# Editing a nanobody against a cyclic nucleotide-binding protein

The target is a cyclic nucleotide-binding domain-containing protein from Chloroflexota.

Target sequence: MFLDNMSVDEPNHWLVTWAYGGETFEMLRSYAEEVRYPARATIFSEGDPSDAMYLIVEGMALVTHIDENGEERTLSIVTEGQSFGEVGLLLGQPRHATIAAGLDMRLLKITPAVLQQLEKDKPGLMLTVYKTLAQTLADQWMRGAPWATKSRKVG

Starting nanobody, numbered sequentially along its chain: EVQLLESGGGLVQPGGSLRLSCAASGRTSSISLMGWFRQAPGKGREFVATIYSRSDFTYYGDSVKGRFTISRDNSKNTAYLQMNSLRAEDTAVYYCAALVYTNVDLGDEGNYDYWGQGTQVTVSS

Predicted structure:
Amino acid sequence: MFLDNMSVDEPNHWLVTWAYGGETFEMLRSYAEEVRYPARATIFSEGDPSDAMYLIVEGMALVTHIDENGEERTLSIVTEGQSFGEVGLLLGQPRHATIAAGLDMRLLKITPAVLQQLEKDKPGLMLTVYKTLAQTLADQWMRGAPWATKSRKVG
Amino acid sequence: EVQLLESGGGLVQPGGSLRLSCAASGRTSSISLMGWFRQAPGKGREFVATIYSRSDFTYYGDSVKGRFTISRDNSKNTAYLQMNSLRAEDTAVYYCAALVYTNVDLGDEGNYDYWGQGTQVTVSS
């Protein structure tokens, strides 16, 4: 079952551009690795090396971090058609938050090698990927990304 | 556009229980989470709890964890807040709120797009 309840004003640009099952999505899928996680599994932890980004095909993920008092806090959820892990990957930084499966999940794992191959083979598709990432990050910047607030304070 | 209508508030003794309801109408398919904030006199709004529309995921504020339970009935587009072991400090106006855009701080009132008018809960002997 694909994402069938999207409103006209949906801010998730992957859903608008990359409808699951469409030609553009299937082309990306042919380059990426599909991975699965059972509910409650950790996908990656805060501080891990950023080696890929992920697009959620099915399921829902939890975003958590450890606050100043050492307590684990749930910051948000990431839902079908959204991505995660792209900020640390793009910036060459460790993971900014822990991501765990909230449900059984199917993901596309997109590594730098996948992105490089797309750039060579399908530059038009690669342009679409970067446009989608840019729009997503712009929206997150405007709303304040949940994992960034603590580390960006004056200090 | 979404409208939220709270009910179930009232006066209750310390240690008692109360159940709040929030019925959503309008374009309810756009709602990702429904939840509750509360505001005691002279204070800002405090996050209470929220629930995802498409799973059993729930998220609670620290002051109510273990005492309050949020649930939903999607067939009625309604969320429920079961409040047990009530204390005087739980006295507040409780507001239902709906969040459309995920991957944001779920405890930040600024990320909730729609709000109810509030229902008074008073815990007093």
């Amino acid at each position: 079952m694909f994402l069938d309840n999207m409103s006209v004003d949906e801010p998730n640009h992957w859903l608008v551009t990359w409808a699951y099952g469409g030609e553009t999505f299937e082309m990306l899928r042919s380059y990426a690795e599909e991975v699965r996680y059972p509910a409650r599994a950790t996908i990656f932890s805060e501080g891990d090396p950023s080696d890929a980004m992920y697009l959620i095909v099915e399921g829902m993920a939890l975003v958590t971090h450890i606050d100043e008092n050492g307590e684990e806090r749930t910051l948000s959820i990431v839902t079908e058609g959204q991505s995660f892990g792209e900020v640390g990957l793009l910036l060459g930084q460790p993971r900014h938050a822990t991501i765990a499966a909230g449900l059984d999940m199917r993901l596309l794992k997109i590594t730098p090698a996948v992105l490089q191959q797309l750039e060579k083979d399908k530059p038009g598709l690669m342009l679409t990927v970067y446009k989608t990432l840019a729009q997503t990050l712009a929206d997150q910047w405007m709303r304040g990304a949940p994992w960034a607030t603590k580390s960006r304070k004056v200090g | 556009e979404v409208q939220l209508l709270e009910s179930g508030g009232g006066l209750v003794q310390p240690g008692g229980s109360l159940r709040l309801s929030c019925a959503a109408s309008g374009r309810t398919s756009s709602i990702s989470l429904m939840g509750w904030f509360r505001q005691a006199p002279g204070k800002g709004r405090e996050f209470v709890a929220t629930i995802y529309s498409r799973s059993d995921f729930t998220y609670y504020g620290d002051s109510v964890k273990g005492r309050f339970t949020i649930s939903r009935d999607n067939s009625k587009n309604t969320a429920y807040l079961q409040m047990n072991s009530l204390r005087a400090e739980d006295t507040a106006v409780y507001y239902c709120a709906a969040l459309v855009y995920t991957n944001v701080d779920l405890g930040d009132e600024g990320n909730y797009d729609y709000w109810g008018q509030g229902t008074q809960v008073t815990v007093s002997s």

All structures and binding outcomes here are computational predictions, not assay results.

## Trial 1: V104Y

Q: The starting nanobody is the template. Its CDR3 residue Val104 packs against target Arg143 and hydrogen-bonds through its backbone to target Ser76. What does V104Y do?

A: Predicted binding is reduced. The tyrosine adds hydrogen bonds to target Asp139 and Arg143, but binder Asn103 loses its backbone pairing with target Ile77. The larger ring may gain its contacts at the expense of the loop's alignment.

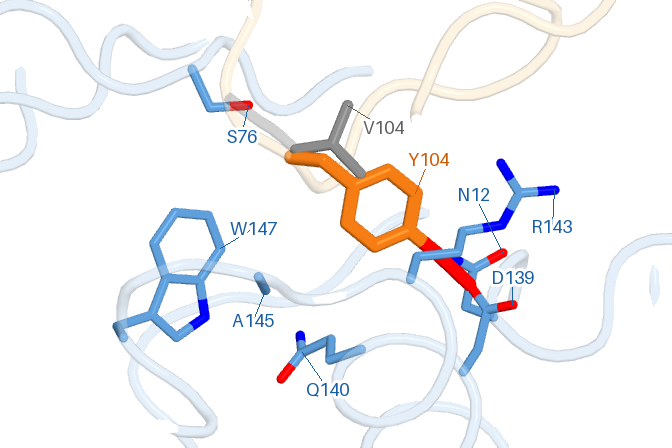
V104Y near target Ser76, Asp139 and Arg143, with the old side chain gray, the new one orange and target residues blue. These views use one predicted model apiece and draw its polar contacts as dashes; the description keeps to bonds found in a majority of the models.

## Trial 2: N103I

Q: Binder Asn103 in CDR3 makes backbone hydrogen bonds to target Ser76 and Ile77 and rests against Val78. How does N103I fare?

A: The calculation strongly disfavors it, finding no reliable binding arrangement. Isoleucine branches close to the backbone and may restrict the shape needed to pair with this target strand.

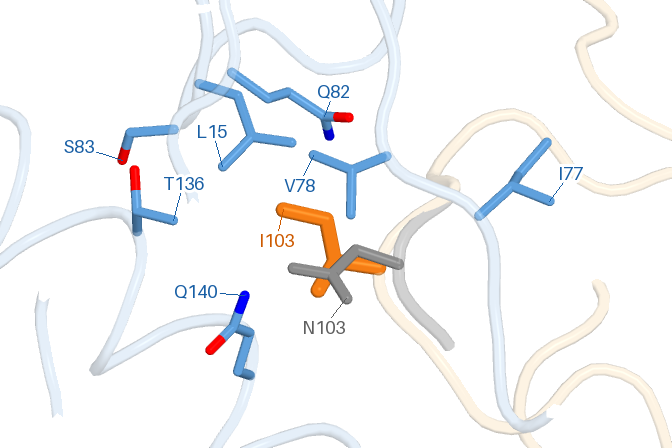
N103I beside target Ile77, Val78 and Gln82.

## Trial 3: Y52F/Y59L/V104Y

Q: In CDR2, Tyr52 covers target Met60, Ile77 and Thr79, while Tyr59 touches target Thr74 and hydrogen-bonds to its backbone. Binder Val104 contacts target Ser76 and Arg143. What follows from Y52F/Y59L/V104Y?

A: Predicted binding falls sharply, and the nanobody's placement becomes uncertain. V104Y alone is less damaging, so the CDR2 edits probably add harm, perhaps by removing the Tyr59 hydroxyl.

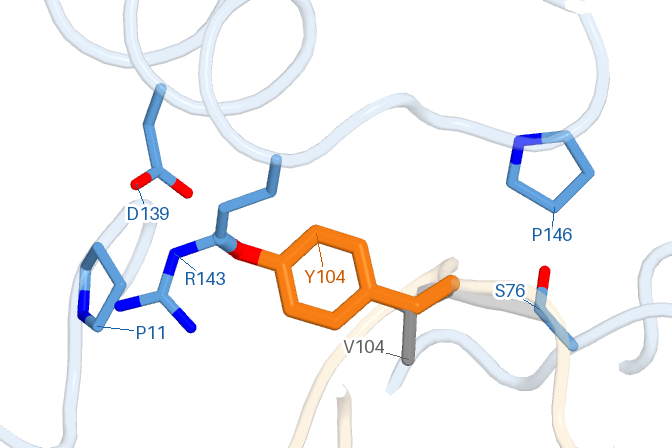
V104Y near target Ser76, Asp139 and Arg143.

## Trial 4: F57I/T102N

Q: Phe57 in CDR2 lies against target Met60, Leu62, Thr74 and Ile77. Thr102 in CDR3 touches target Ile77 and hydrogen-bonds to Thr79 and Gln82. What is expected of F57I/T102N?

A: The pair is expected to hurt badly, with no dependable complex emerging. Losing either the broad aromatic ring or threonine's compact mix of methyl and hydroxyl could be responsible.

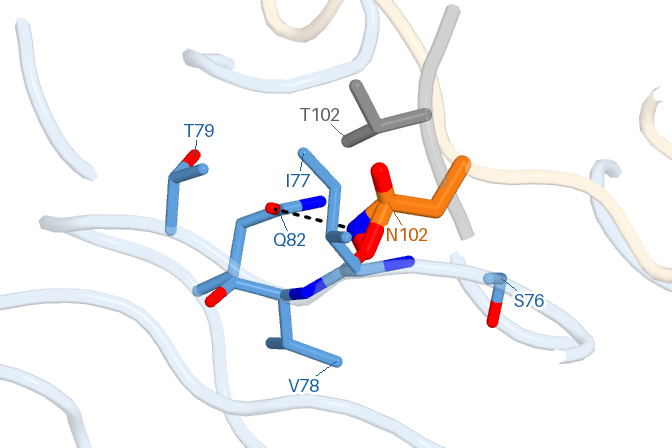
T102N beside target Ile77, Thr79 and Gln82.

## Trial 5: L33I/T102F/D105N

Q: Leu33 in CDR1 and Thr102 both touch target Ile77, and Thr102 also bonds to target Thr79 and Gln82. Binder Asp105 grazes target Leu75 and Pro146. How does L33I/T102F/D105N compare?

A: The modelled interface deteriorates severely, leaving no trustworthy arrangement. Phenylalanine cannot supply threonine's side-chain hydrogen bonds, a plausible cause, though the other edits may contribute.

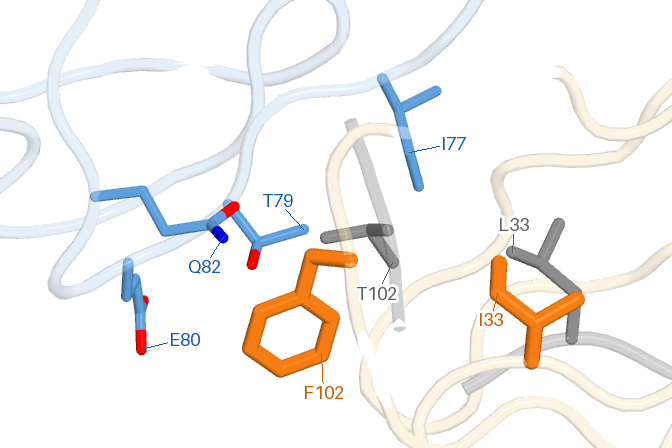
T102F and L33I near target Ile77, Thr79 and Gln82.

## Trial 6: N103G

Q: Binder Asn103 packs on target Val78 while its backbone bonds to target Ser76 and Ile77. What happens with N103G?

A: Predicted binding is improved, and this design becomes the template. Gly103 keeps the backbone bonds but gives up the packing. As the nanobody shifts, its Thr102 gains a backbone bond to target Gln82 and its Leu106 loses one to target Leu75. Backbone shape seems to matter most here: glycine, and to a lesser degree asparagine, can adopt conformations that isoleucine resists.

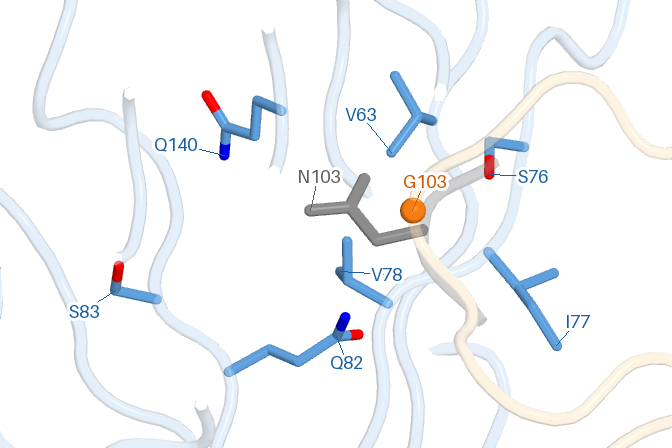
N103G beside target Ser76, Ile77 and Val78.

## Trial 7: L33F

Q: Binder Leu33 presses against target Ile77. What is the effect of L33F?

A: The edit is strongly disfavored by the calculation. Phenylalanine still touches target Ile77, but the nanobody moves. The contacts alone do not explain the loss; the ring may be too bulky for this space.

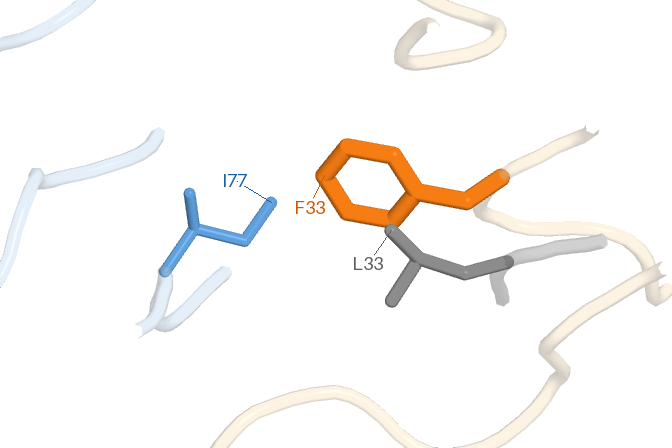
L33F next to target Ile77.

## Trial 8: Y52L

Q: Binder Tyr52 spans target Met60, Ile77 and Thr79. How does Y52L affect predicted binding?

A: It is greatly reduced, and the model cannot place the nanobody with confidence. Leucine is hydrophobic but probably cannot reproduce tyrosine's flat, hydroxyl-tipped coverage of this patch.

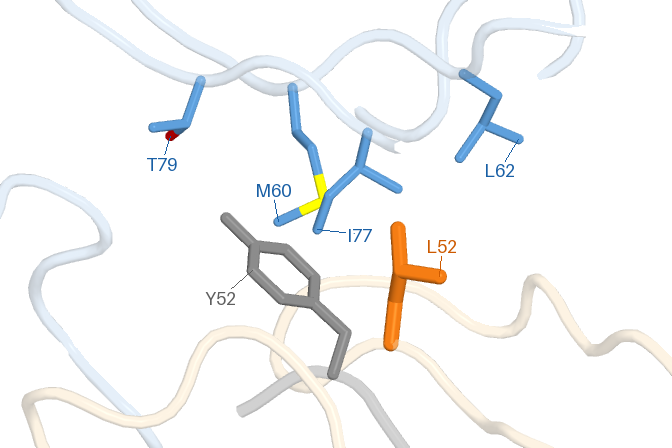
Y52L near target Met60, Leu62, Ile77 and Thr79.

## Trial 9: T28F/T102Y/N111W

Q: Thr28 in CDR1 has no lasting target contact, and Asn111 in CDR3 only brushes target Arg143. Binder Thr102 packs on target Ile77 and Thr79 and bonds to Thr79 and Gln82. What does T28F/T102Y/N111W bring?

A: Predicted binding drops steeply, with no convincing complex. A ring may crowd the close-fitting site of binder Thr102, but that edit cannot be separated from the others.

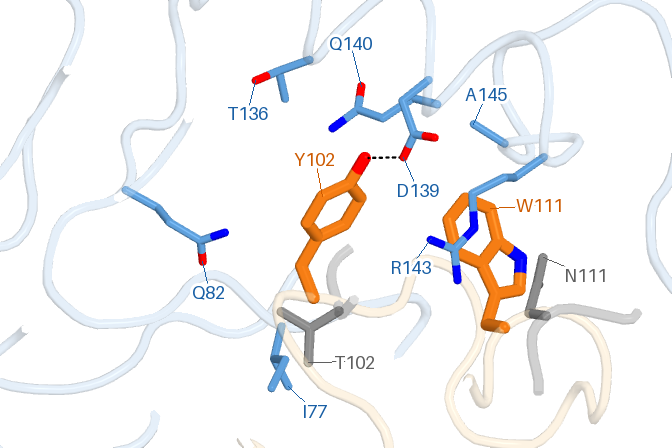
T102Y and N111W with target Ile77, Gln82 and Arg143.

## Trial 10: R54K/Y101R/D105L

Q: Arg54 in CDR2 skims target Glu80 and Leu103. In CDR3, Tyr101 packs on target Pro11 and Arg143, and Asp105 grazes target Leu75. How does R54K/Y101R/D105L fare?

A: The modelled interface improves, and all three edits enter the template. Binder Arg101 forms a salt bridge with target Asp139 and a backbone bond to Arg143, despite that neighbor's like charge. Binder Leu105 packs on target Leu75 and Pro146, and binder Leu106 regains its backbone pairing with Leu75. Lys54 remains peripheral. Charge pairing and nonpolar packing are both plausible reasons, though neither is isolated.

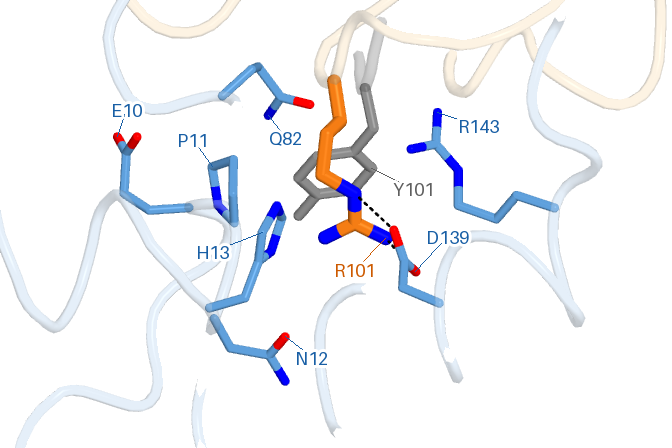
Y101R near target Pro11, Asp139 and Arg143.

## Trial 11: L33G/F57G/R101E

Q: Binder Leu33 and Phe57 pack around target Ile77, with Phe57 also reaching Met60, Leu62 and Thr74. Binder Arg101 pairs with target Asp139. What follows from L33G/F57G/R101E?

A: The combination is expected to hurt greatly and yields no reliable arrangement. The glycines remove hydrophobic packing, while glutamate could repel target Asp139. Any of these might account for the loss.

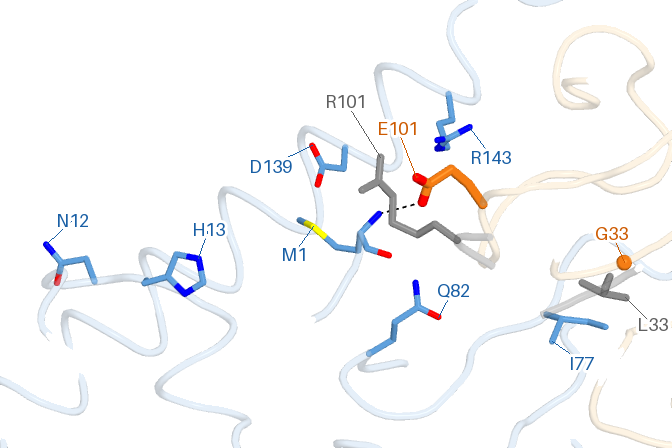
R101E and L33G with target Ile77, Asp139 and Arg143.

## Trial 12: F57Y/R101S/D108R

Q: Binder Phe57 covers target Met60, Leu62, Thr74 and Ile77, and binder Arg101 contacts target Pro11, Asp139 and Arg143. Asp108 in CDR3 has no steady partner. What does F57Y/R101S/D108R do?

A: Predicted binding is much reduced. Binder Tyr57 hydrogen-bonds to target Thr74, and binder Arg108 to the backbone of target Arg143. Binder Ser101, however, only packs on target Asn12. The new bonds may not make up for the lost salt bridge and packing.

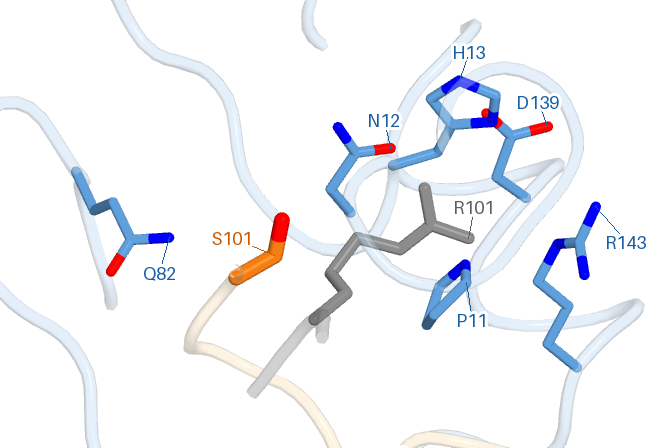
R101S near target Asn12, Asp139 and Arg143.

## Trial 13: T102N/G103A/L105Y

Q: In CDR3, Thr102 contacts target Ile77 and Thr79, Gly103 pairs with the backbone of target Ile77, and Leu105 packs on target Leu75 and Pro146. What is expected of T102N/G103A/L105Y?

A: The modelled interface deteriorates markedly as the nanobody shifts. Its Asn102 now contacts target Gln82, Ala103 loses the backbone pairing, and Tyr105 keeps only target Leu75. Binder Phe57 also leaves target Thr74. Together, the edits probably misalign the loop along the target strand.

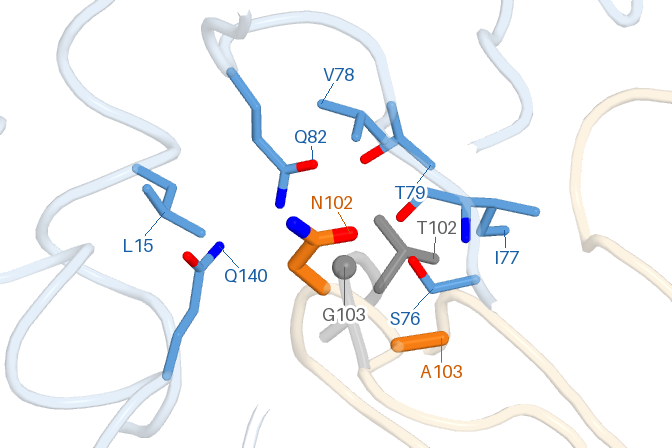
T102N and G103A beside target Ser76, Ile77, Thr79 and Gln82.

## Trial 14: R27K/K54S

Q: Arg27 in CDR1 makes no consistent target contact, and binder Lys54 lightly touches target Leu103. How does R27K/K54S compare?

A: The calculation strongly disfavors the pair and settles on no credible complex. The template's sparse contacts at these positions do not explain so large a loss.

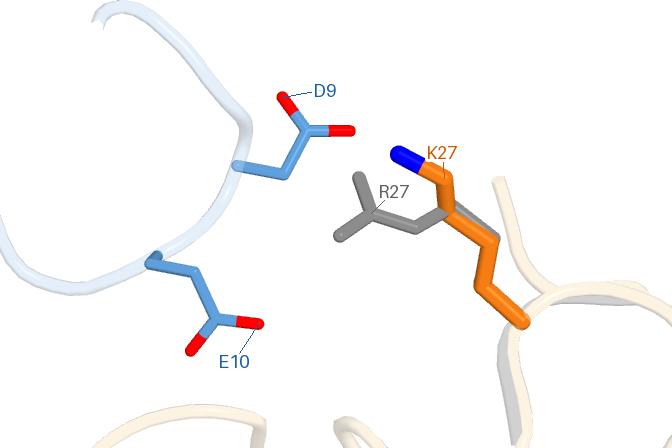
R27K near target Asp9 and Glu10, with the variant overlaid on the template's pose.

## Trial 15: G107E/N111S

Q: In CDR3, Gly107 has no stable target contact and Asn111 brushes target Arg143. What happens with G107E/N111S?

A: The pair is expected to help and joins the template. Binder Glu107 forms a salt bridge with target Arg73, Ser111 stays marginal, and binder Tyr114 gains a hydrogen bond to target Asp9. The added charge pair is a likely contributor, although the edits are only tested together.

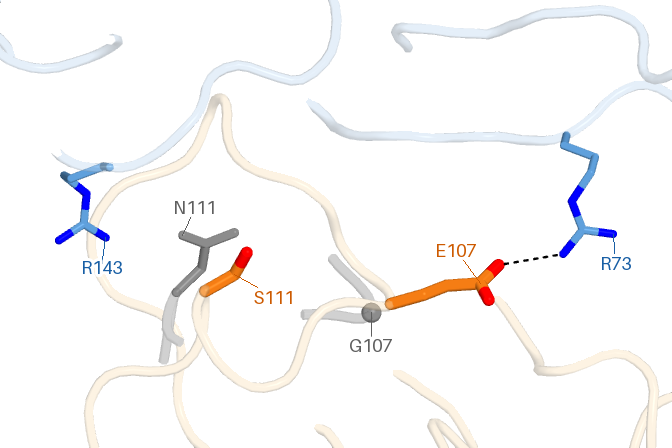
G107E and N111S with target Arg73 and Arg143.

## Trial 16: S55W/F57Y/V100H

Q: In CDR2, Ser55 touches target Leu103, and Phe57 covers target Met60, Leu62, Thr74 and Ile77. Val100 in CDR3 packs on target Val8. What is the effect of S55W/F57Y/V100H?

A: Predicted binding is reduced, so the template stands. Binder Trp55 still touches target Leu103, and Tyr57 hydrogen-bonds to target Thr74. Binder His100 leaves target Val8 and only grazes Pro11, while binder Tyr114 loses its bond to target Asp9. A looser hold on the target's N-terminal loop may be the cause.

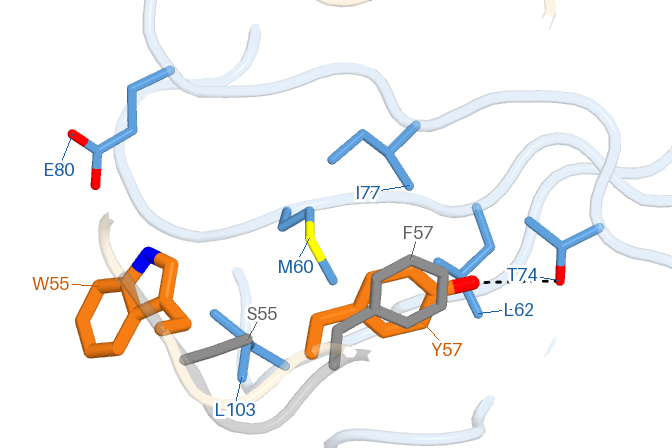
F57Y and S55W near target Met60, Thr74, Ile77 and Leu103.

## What the target wants from a binder

The best design comes from trial 15 and carries R54K/Y101R/N103G/D105L/G107E/N111S. Its predicted binding is greatly improved over the start, and its interface is modelled with confidence.

Final sequence: EVQLLESGGGLVQPGGSLRLSCAASGRTSSISLMGWFRQAPGKGREFVATIYSKSDFTYYGDSVKGRFTISRDNSKNTAYLQMNSLRAEDTAVYYCAALVRTGVLLEDEGSYDYWGQGTQVTVSS

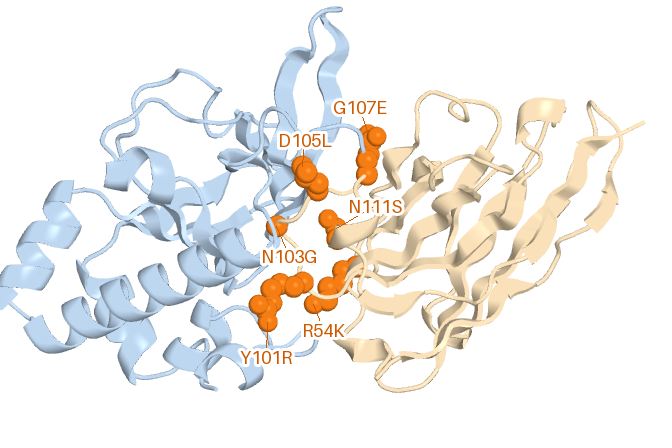
The final complex, with the target pale blue, the binder pale orange and side chains that differ from the start as orange spheres.

The predictions favor a binder that covers the target's strand surface around Ile77 and pairs with its backbone. Binder Leu33, Tyr52 and Phe57 supply the cover, with leucine preferred over phenylalanine at 33 and tyrosine over leucine at 52. Binder Gly103, Val104 and Leu106 make backbone bonds to target Ile77, Ser76 and Leu75, respectively, and binder Tyr59 bonds to target Thr74. Glycine is the favored residue at 103. Small, polar Thr102 suits target Thr79 and Gln82, though its replacements are only tested alongside other edits.

Around this core, the calculations appear to favor complementary charges: binder Arg101 with target Asp139, and binder Asp62 and Glu107 with target Arg73. In the final model, binder Arg27 also pairs with target Asp9, binder Val100 and Tyr114 pack on target Val8, and binder Leu105 rests against target Arg152.

The predictions argue against extra bulk at binder positions 33 and 104, isoleucine at 103 and, less directly, replacing Thr102, Phe57 or Arg101. New hydrogen bonds are not expected to help if they cost the backbone pairing or packing already in place.